Student: An aspartate sits in a loop of my target, ubiquitin-related modifier 1 homolog, near the leucines of a strand. What does a nanobody need to bind there?

The target sequence is: MSIENSEISVTIEFGGGAELLFNKKKRHEVNLPGVNEWTIQKLLFWITDNLLKERQELFIQGDTVRPGILVLINDIDWELLGESDYKIKSGDTILFISTLHGG

The starting nanobody is: QVQLQESGGGLVQAGGSLRLSCTTSGFIELFLLLSWFRQAPGEEREFVGRIIVIADLPRYADSVKGRFTISRDNAKNTFYLQMNSLKTEDTAVYYCAAKDKAYLRYYWGQGTQVTVSS

This is the structural model for those sequences.
Amino acid sequence: MSIENSEISVTIEFGGGAELLFNKKKRHEVNLPGVNEWTIQKLLFWITDNLLKERQELFIQGDTVRPGILVLINDIDWELLGESDYKIKSGDTILFISTLHGG
Amino acid sequence: QVQLQESGGGLVQAGGSLRLSCTTSGFIELFLLLSWFRQAPGEEREFVGRIIVIADLPRYADSVKGRFTISRDNAKNTFYLQMNSLKTEDTAVYYCAAKDKAYLRYYWGQGTQVTVSS
Repeated sequence: MSIENSEISVTIEFGGGAELLFNKKKRHEVNLPGVNEWTIQKLLFWITDNLLKERQELFIQGDTVRPGILVLINDIDWELLGESDYKIKSGDTILFISTLHGG
Repeated sequence: QVQLQESGGGLVQAGGSLRLSCTTSGFIELFLLLSWFRQAPGEEREFVGRIIVIADLPRYADSVKGRFTISRDNAKNTFYLQMNSLKTEDTAVYYCAAKDKAYLRYYWGQGTQVTVSS
């Protein structure tokens, strides 16, 4: 059985200085393992475990993003789509923009 | 409290152009995100386009790419939706929206009707 048929392809982008937490790499095209559901909350923990190169508190606070980080899902503010509970679909682009760089 | 007010809606023939304005009660520089949405009767609200203020990074829904452009005039605390090559399926109430920098709150205008006749 091919596990790849259940994988989710996601583009993760960082801007406004948030990319500095990820060795200045703005764009990450990743395949998420074939679990039944990926939410933004699960993605945030995956990002901290697999991509983050700096201290966690500069990106995540508790189980959500640090205050001052704007999150867009396919160009739409995540606040309009359920925030951390949004269920990621293959092909989604998720953009994290720091508005208070250096914080 | 921030107030947003759309203007410039109306009746236009297919193939025509219309420019919508969204005037804010605060400075444009105090927002992170400026957006346009639309809603036809009986349908869900549809994303049209947005611009990230600090990055000046416009993006549009596929259905309007190449025909619609978002711009702004900071001196007038106004941002715009230029709509060209209008189609009957563009008929909707258009809403502007903005997310402020300080509190990350989303604000909506009351909407302006755009009707595209064949």

Tutor: That is target D77, near L70 and L72. We can compare variants, remembering that all structures and mutation effects are computed predictions, not measurements. Numbering runs sequentially along each chain, without an antibody scheme, and each step modifies the best design so far, the incumbent.

Student: Binder L33, in CDR1, rests against target L72. What does L33->H do to binding strength?

Tutor: Predicted binding weakens, so the start remains the incumbent. Histidine touches target L70 and hydrogen-bonds to D77, but leaves L72. The polar bond probably fails to repay the lost hydrophobic contact.

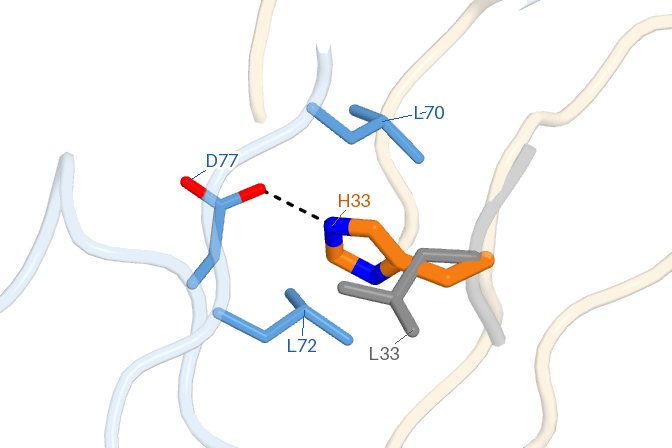
L33->H, old side chain gray and new orange, with target L70, L72 and D77 in blue. Dashes in these pictures mark polar contacts in a single prediction; the text counts only contacts that most of the models share.

Student: Neighboring binder L32 touches target T99. Does L32->I gain affinity?

Tutor: Yes, predicted affinity improves, and this becomes the incumbent. Isoleucine keeps target T99 and adds L70, while binder K101 also reaches target T99. Branching nearer the backbone may fit this surface better.

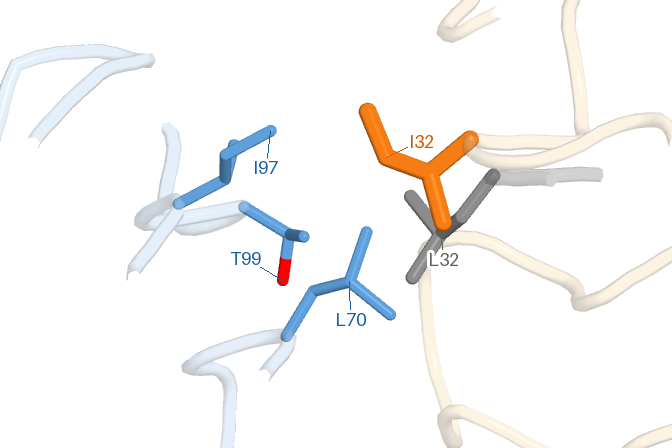
L32->I beside target L70, I97 and T99.

Student: In CDR3, binder K99 touches target L70 and forms salt bridges with D77 and E79, while binder L104 meets target G68. Is K99->L with L104->P positive, negative or null for affinity?

Tutor: Strongly negative in the prediction, with no reliable placement of the nanobody. Leucine cannot form salt bridges and proline may distort the loop, so either could be responsible.

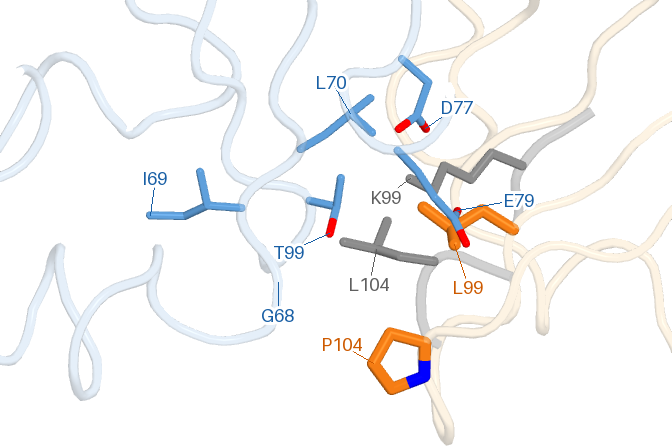
K99->L and L104->P with target G68, L70, D77 and E79.

Student: Binder K101 lies against target T99. Would K101->T bind any differently?

Tutor: No, modelled binding is essentially the same, and the incumbent stays. Threonine also touches target T99, suggesting that this contact needs neither lysine's length nor its charge.

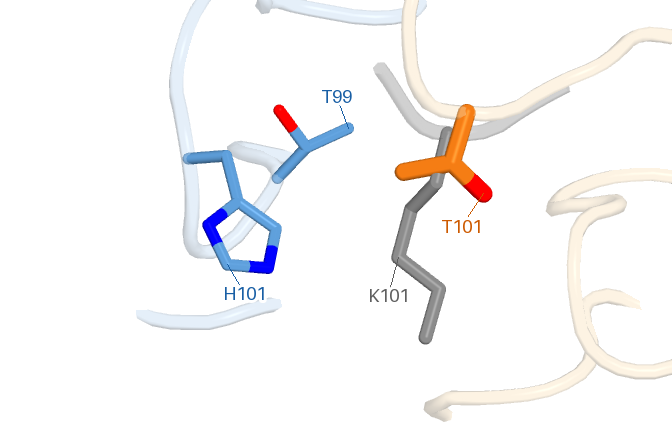
K101->T near target T99 and H101.

Student: Binder L33 now contacts target L72 and D77, and binder L104 contacts target G68. Is L33->V with L104->V tighter or looser?

Tutor: Much looser, by prediction, and no dependable complex emerges. The shorter valines may not reach their partners, though this step cannot separate their effects.

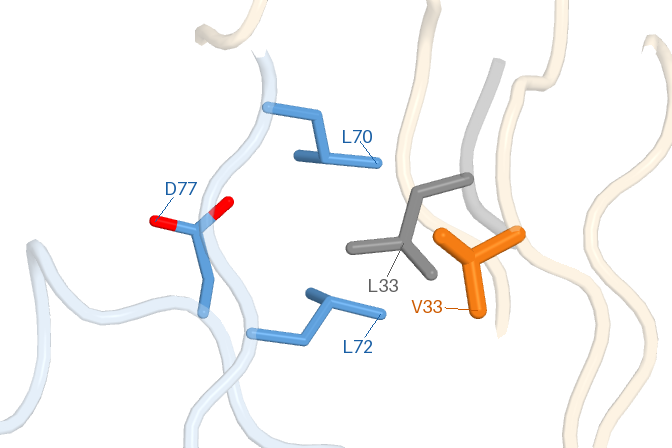
L33->V with target L70, L72 and D77.

Student: In CDR2, binder R50 forms a salt bridge with target D75, and binder I54 only grazes target G16 and I97. What is the impact of R50->I with I54->V?

Tutor: Computed binding strength falls sharply. Valine settles against target I97, but isoleucine scarcely reaches D75, and binder K101 and L104 lose their packing on target T99 and G68. The missing salt bridge is a plausible cause, though not isolated here.

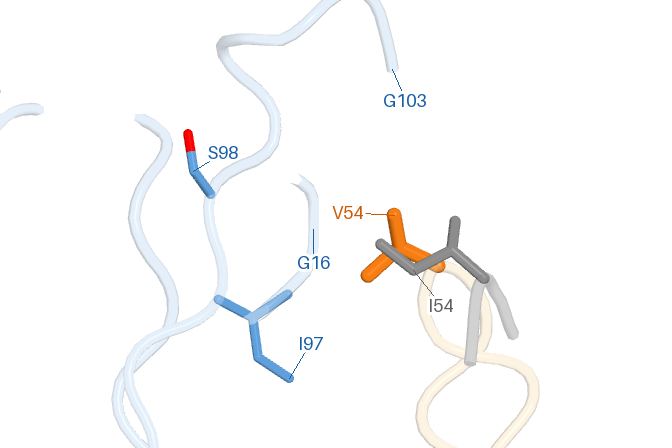
I54->V near target G16 and I97.

Student: Binder I32 touches target L70 and T99, and binder L33 touches target L72 and D77. Do I32->L and L33->V together gain affinity?

Tutor: No, expected affinity drops greatly, and the binding arrangement is uncertain. This is simply the start carrying L33->V, which suggests that shortening that side chain adds to the cost of losing isoleucine.

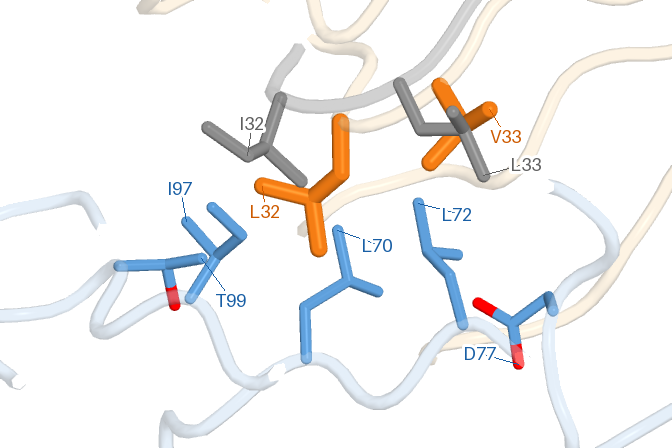
I32->L and L33->V with target L70, L72, D77 and T99.

Student: Binder R59 leans on target D75. Is R59->Y positive, negative or null when paired with I32->L, at the contact with target L70 and T99?

Tutor: Strongly negative for predicted affinity, with no trustworthy pose. Only the tyrosine distinguishes this from the start, so a neutral ring may suit the aspartate less well than arginine does.

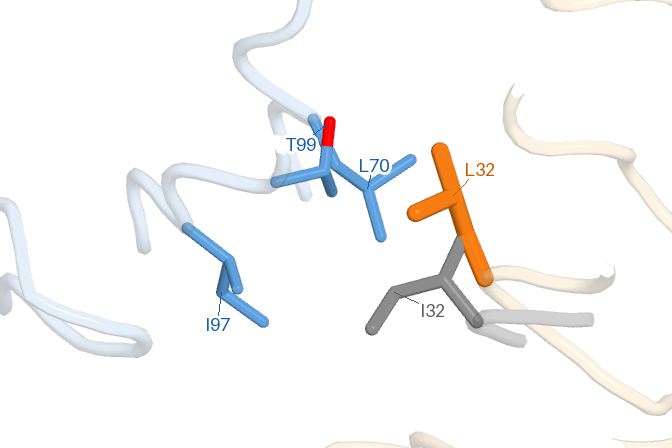
I32->L beside target L70, I97 and T99.

Student: Binder I52 sits on target L72 and I97, while binder V53 has no steady partner. Would I52->L with V53->T bind differently?

Tutor: Yes, more strongly in the prediction, and both join I32 in the incumbent. Leucine keeps the same partners, and threonine has no consistent contact. Binder I54 gains target I97, while binder K101 stops packing against target T99. Leucine may fit the hydrophobic patch better, but neither mutation can take sole credit.

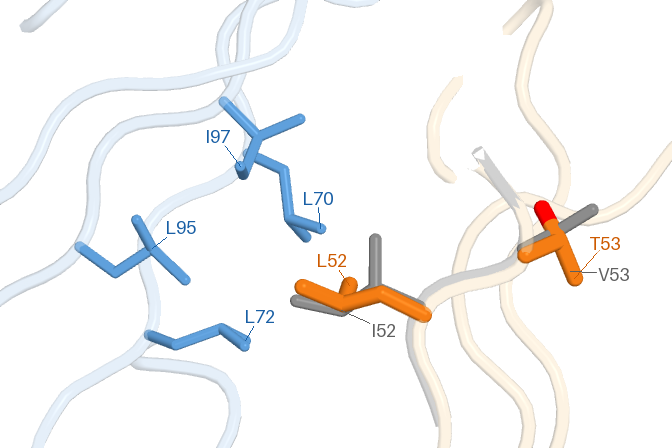
I52->L and V53->T with target L70, L72, L95 and I97.

Student: Binder I32 contacts target L70 and T99, and binder K99 pairs with target D77 and E79. Is I32->M with K99->N tighter or looser?

Tutor: Far looser, as modelled. Methionine adds target I97, but asparagine offers just a hydrogen bond to D77. Binder I54 loses target I97, and binder K101 loses a backbone hydrogen bond to target T99. Removing the positive charge probably hurts, although methionine may contribute.

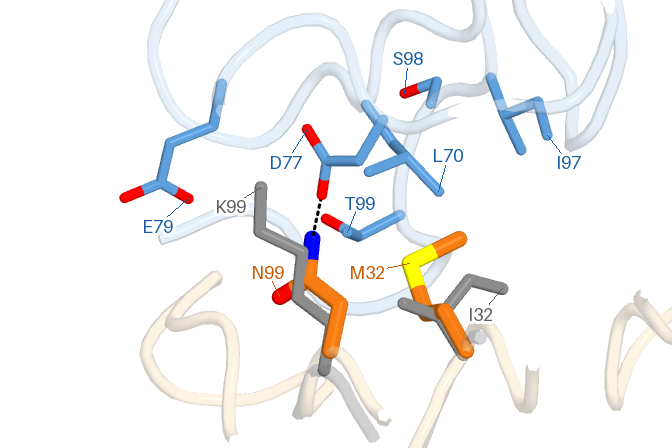
I32->M and K99->N with target L70, D77, E79, I97 and T99.

Student: What does I32->L alone do to this incumbent, where the isoleucine meets target L70 and T99?

Tutor: Predicted binding strength decreases. Leucine retains only target L70, and binder K101 loses its backbone bond to target T99. As in the earlier comparison, isoleucine seems better shaped to span both partners.

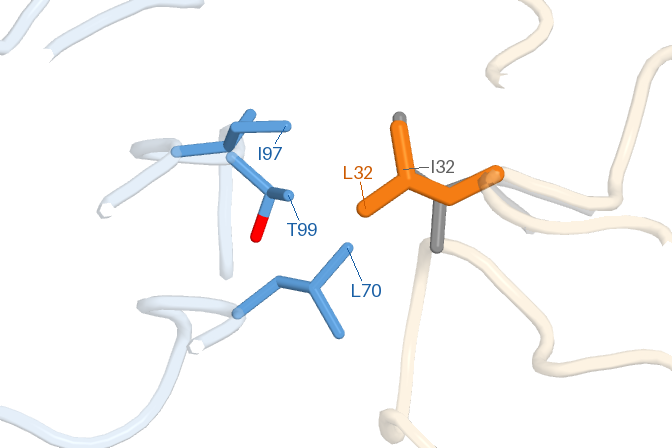
I32->L with target L70, I97 and T99.

Student: Binder Y106, in CDR3, lies against target D77 and L80. Is Y106->D a gain-of-affinity mutation?

Tutor: No, computed affinity is about unchanged, so tyrosine stays. Aspartate sits near the like charges of target D77 and E79, and binder L33 and K99 lose packing against target D77. Those contacts look unfavorable and do not explain the tolerance.

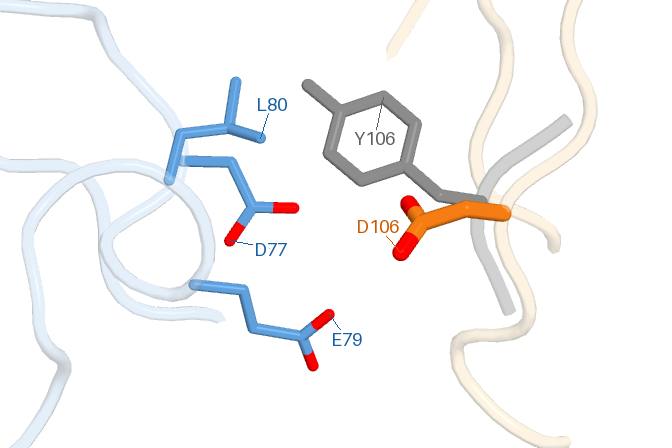
Y106->D near target D77, E79 and L80.

Student: Binder L52 covers target L72 and I97. Is the effect of L52->R positive, negative or null?

Tutor: Strongly negative for modelled affinity, with no convincing bound arrangement. A long, charged side chain is probably hard to bury against these hydrophobic strand residues.

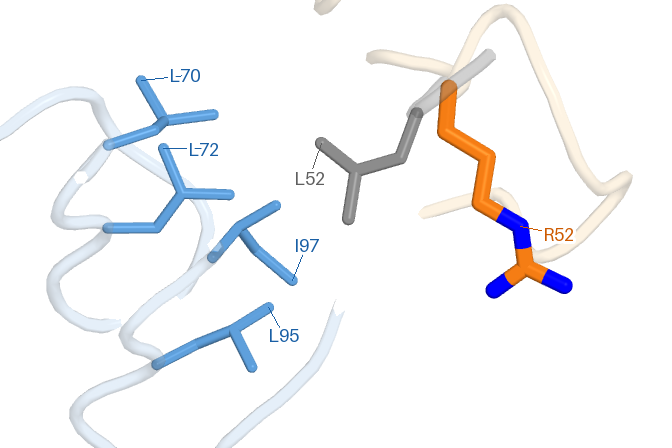
L52->R laid onto the earlier design's pose, with target L70, L72, L95 and I97.

Student: Binder I32 meets target L70 and T99, while binder R50 touches target L72 and pairs with D75. Would I32->E with R50->Y change binding?

Tutor: Yes, it is predicted to be much weaker, and the nanobody cannot be placed reliably. One mutation puts charge into a packing contact and the other removes a salt bridge, so both may hurt.

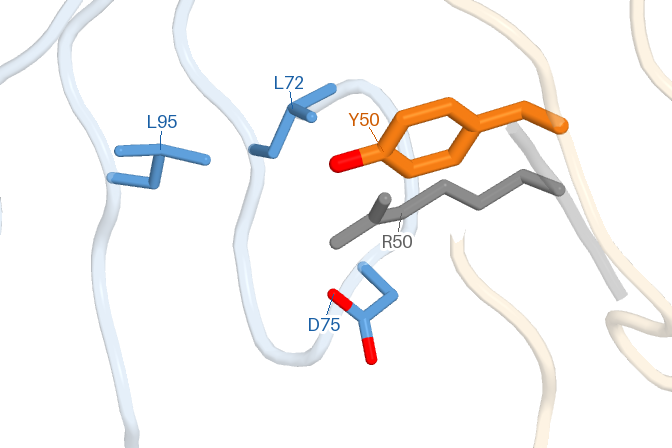
R50->Y beside target L72, D75 and L95.

Student: Is R50->S alone, at that contact with target L72 and D75, tighter or looser than the incumbent?

Tutor: Looser, by prediction. Serine hardly reaches target D75. Binder Y106 gains a hydrogen bond to target D77, but binder F47 loses target D75, and binder Y106 and W108 lose target L80. Arginine may therefore help seat the wider interface.

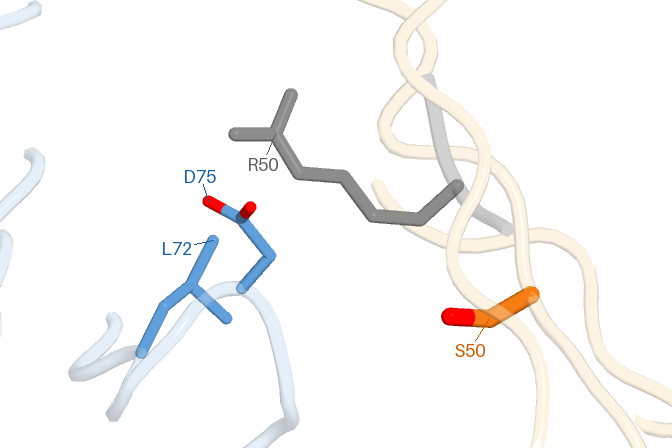
R50->S with target L72 and D75.

Student: Binder Y106 still rests on target D77 and L80. How does Y106->S affect binding strength?

Tutor: Predicted strength increases, and serine enters the incumbent. It trades the ring's packing for a hydrogen bond to target E79. Since aspartate is tolerated too, the ring seems dispensable, and a small neutral donor may better suit this acidic edge.

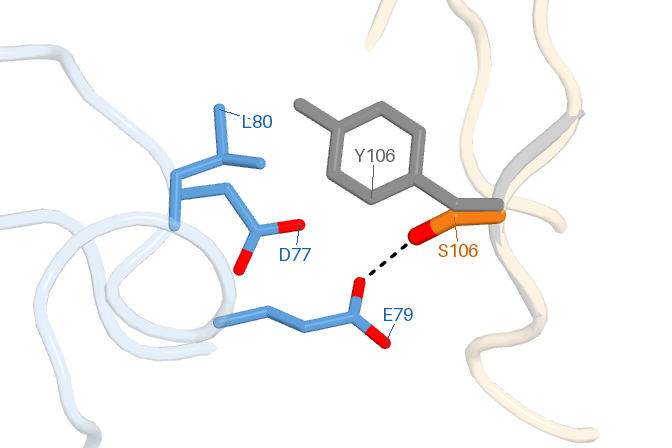
Y106->S near target D77, E79 and L80.

Student: Binder K99 touches target L70 and bridges to D77 and E79, while binder K101 has a backbone bond to target T99. Does K99->R with K101->S gain affinity?

Tutor: No, predicted affinity falls. The salt bridges and backbone bond survive, arginine's packing shifts from target D77 to E79, and binder L33 gains target L70. These contacts do not explain the decline or single out either mutation.

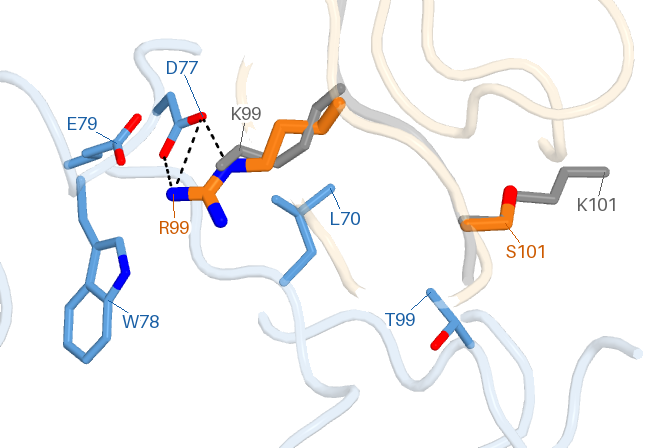
K99->R and K101->S with target L70, D77, E79 and T99.

Student: Binder R50 holds its salt bridge to target D75. Is R50->K positive, negative or null?

Tutor: Negative for computed affinity. Lysine keeps the bridge and adds target L72, so the contacts give no clear reason. Perhaps arginine's flat guanidinium group engages the carboxylate in a way that neither lysine nor serine matches.

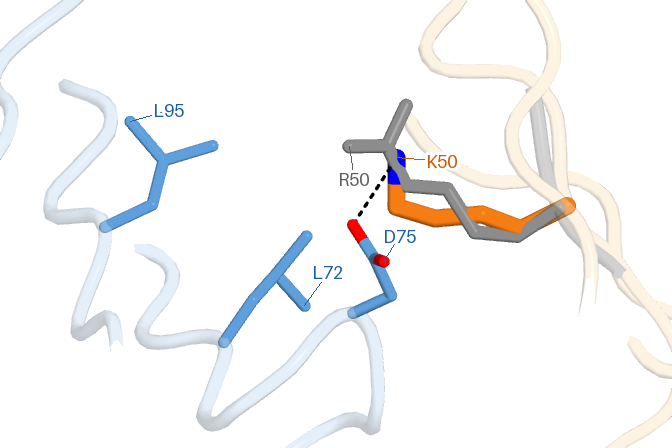
R50->K beside target L72, D75 and L95.

Student: Binder L52 rests on target L72 and I97. Would L52->D bind any differently?

Tutor: Yes, more weakly as modelled. Aspartate leaves target L72 and only brushes I97. With arginine also unfavorable, this patch appears to prefer a hydrophobic partner to either charge.

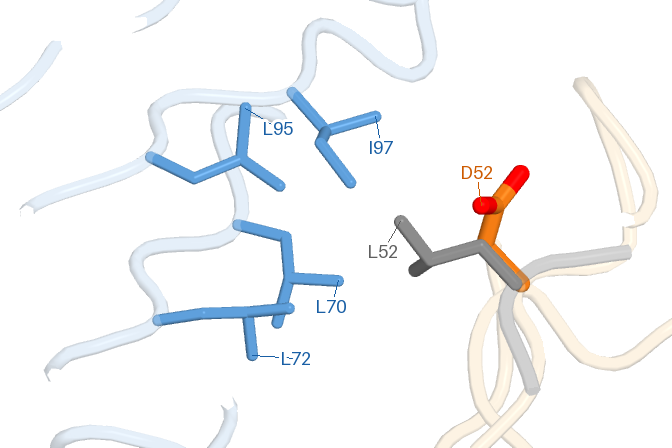
L52->D with target L70, L72, L95 and I97.

Student: Which design ranks best overall?

Tutor: The incumbent carrying L32->I, I52->L, V53->T and Y106->S. Its predicted binding is far better than the start's, and its interface is modelled with confidence.

Its sequence is: QVQLQESGGGLVQAGGSLRLSCTTSGFIELFILLSWFRQAPGEEREFVGRILTIADLPRYADSVKGRFTISRDNAKNTFYLQMNSLKTEDTAVYYCAAKDKAYLRSYWGQGTQVTVSS

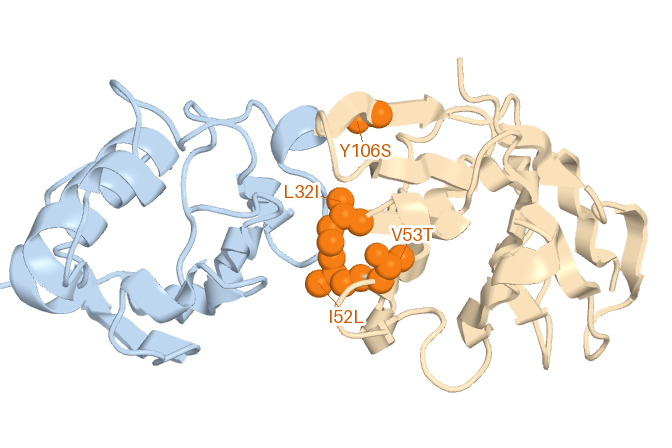
The whole final complex, target pale blue and binder pale orange, with side chains that differ from the start as orange spheres.

Student: So what does this target want from a binder?

Tutor: The predictions favor well-fitted aliphatic side chains over the strands: binder I32 against target L70 and T99, binder L33 against target L72, and binder L52 against target L72 and I97. For the acidic residues, they favor binder R50 at target D75 and binder K99 at target D77 and E79, with a small hydrogen-bond donor, serine, at binder position 106.

Around these, the best model keeps binder R59 on target D75, binder L104 along target G68 to L70, and the framework aromatics F37, F47 and W108 around target I76 and L80, although those aromatics are never varied. The predictions argue against charge at binder position 52, histidine or valine at 33, and replacing R50, even with lysine. Replacing binder K99 also looks risky, though that evidence comes only from paired mutations.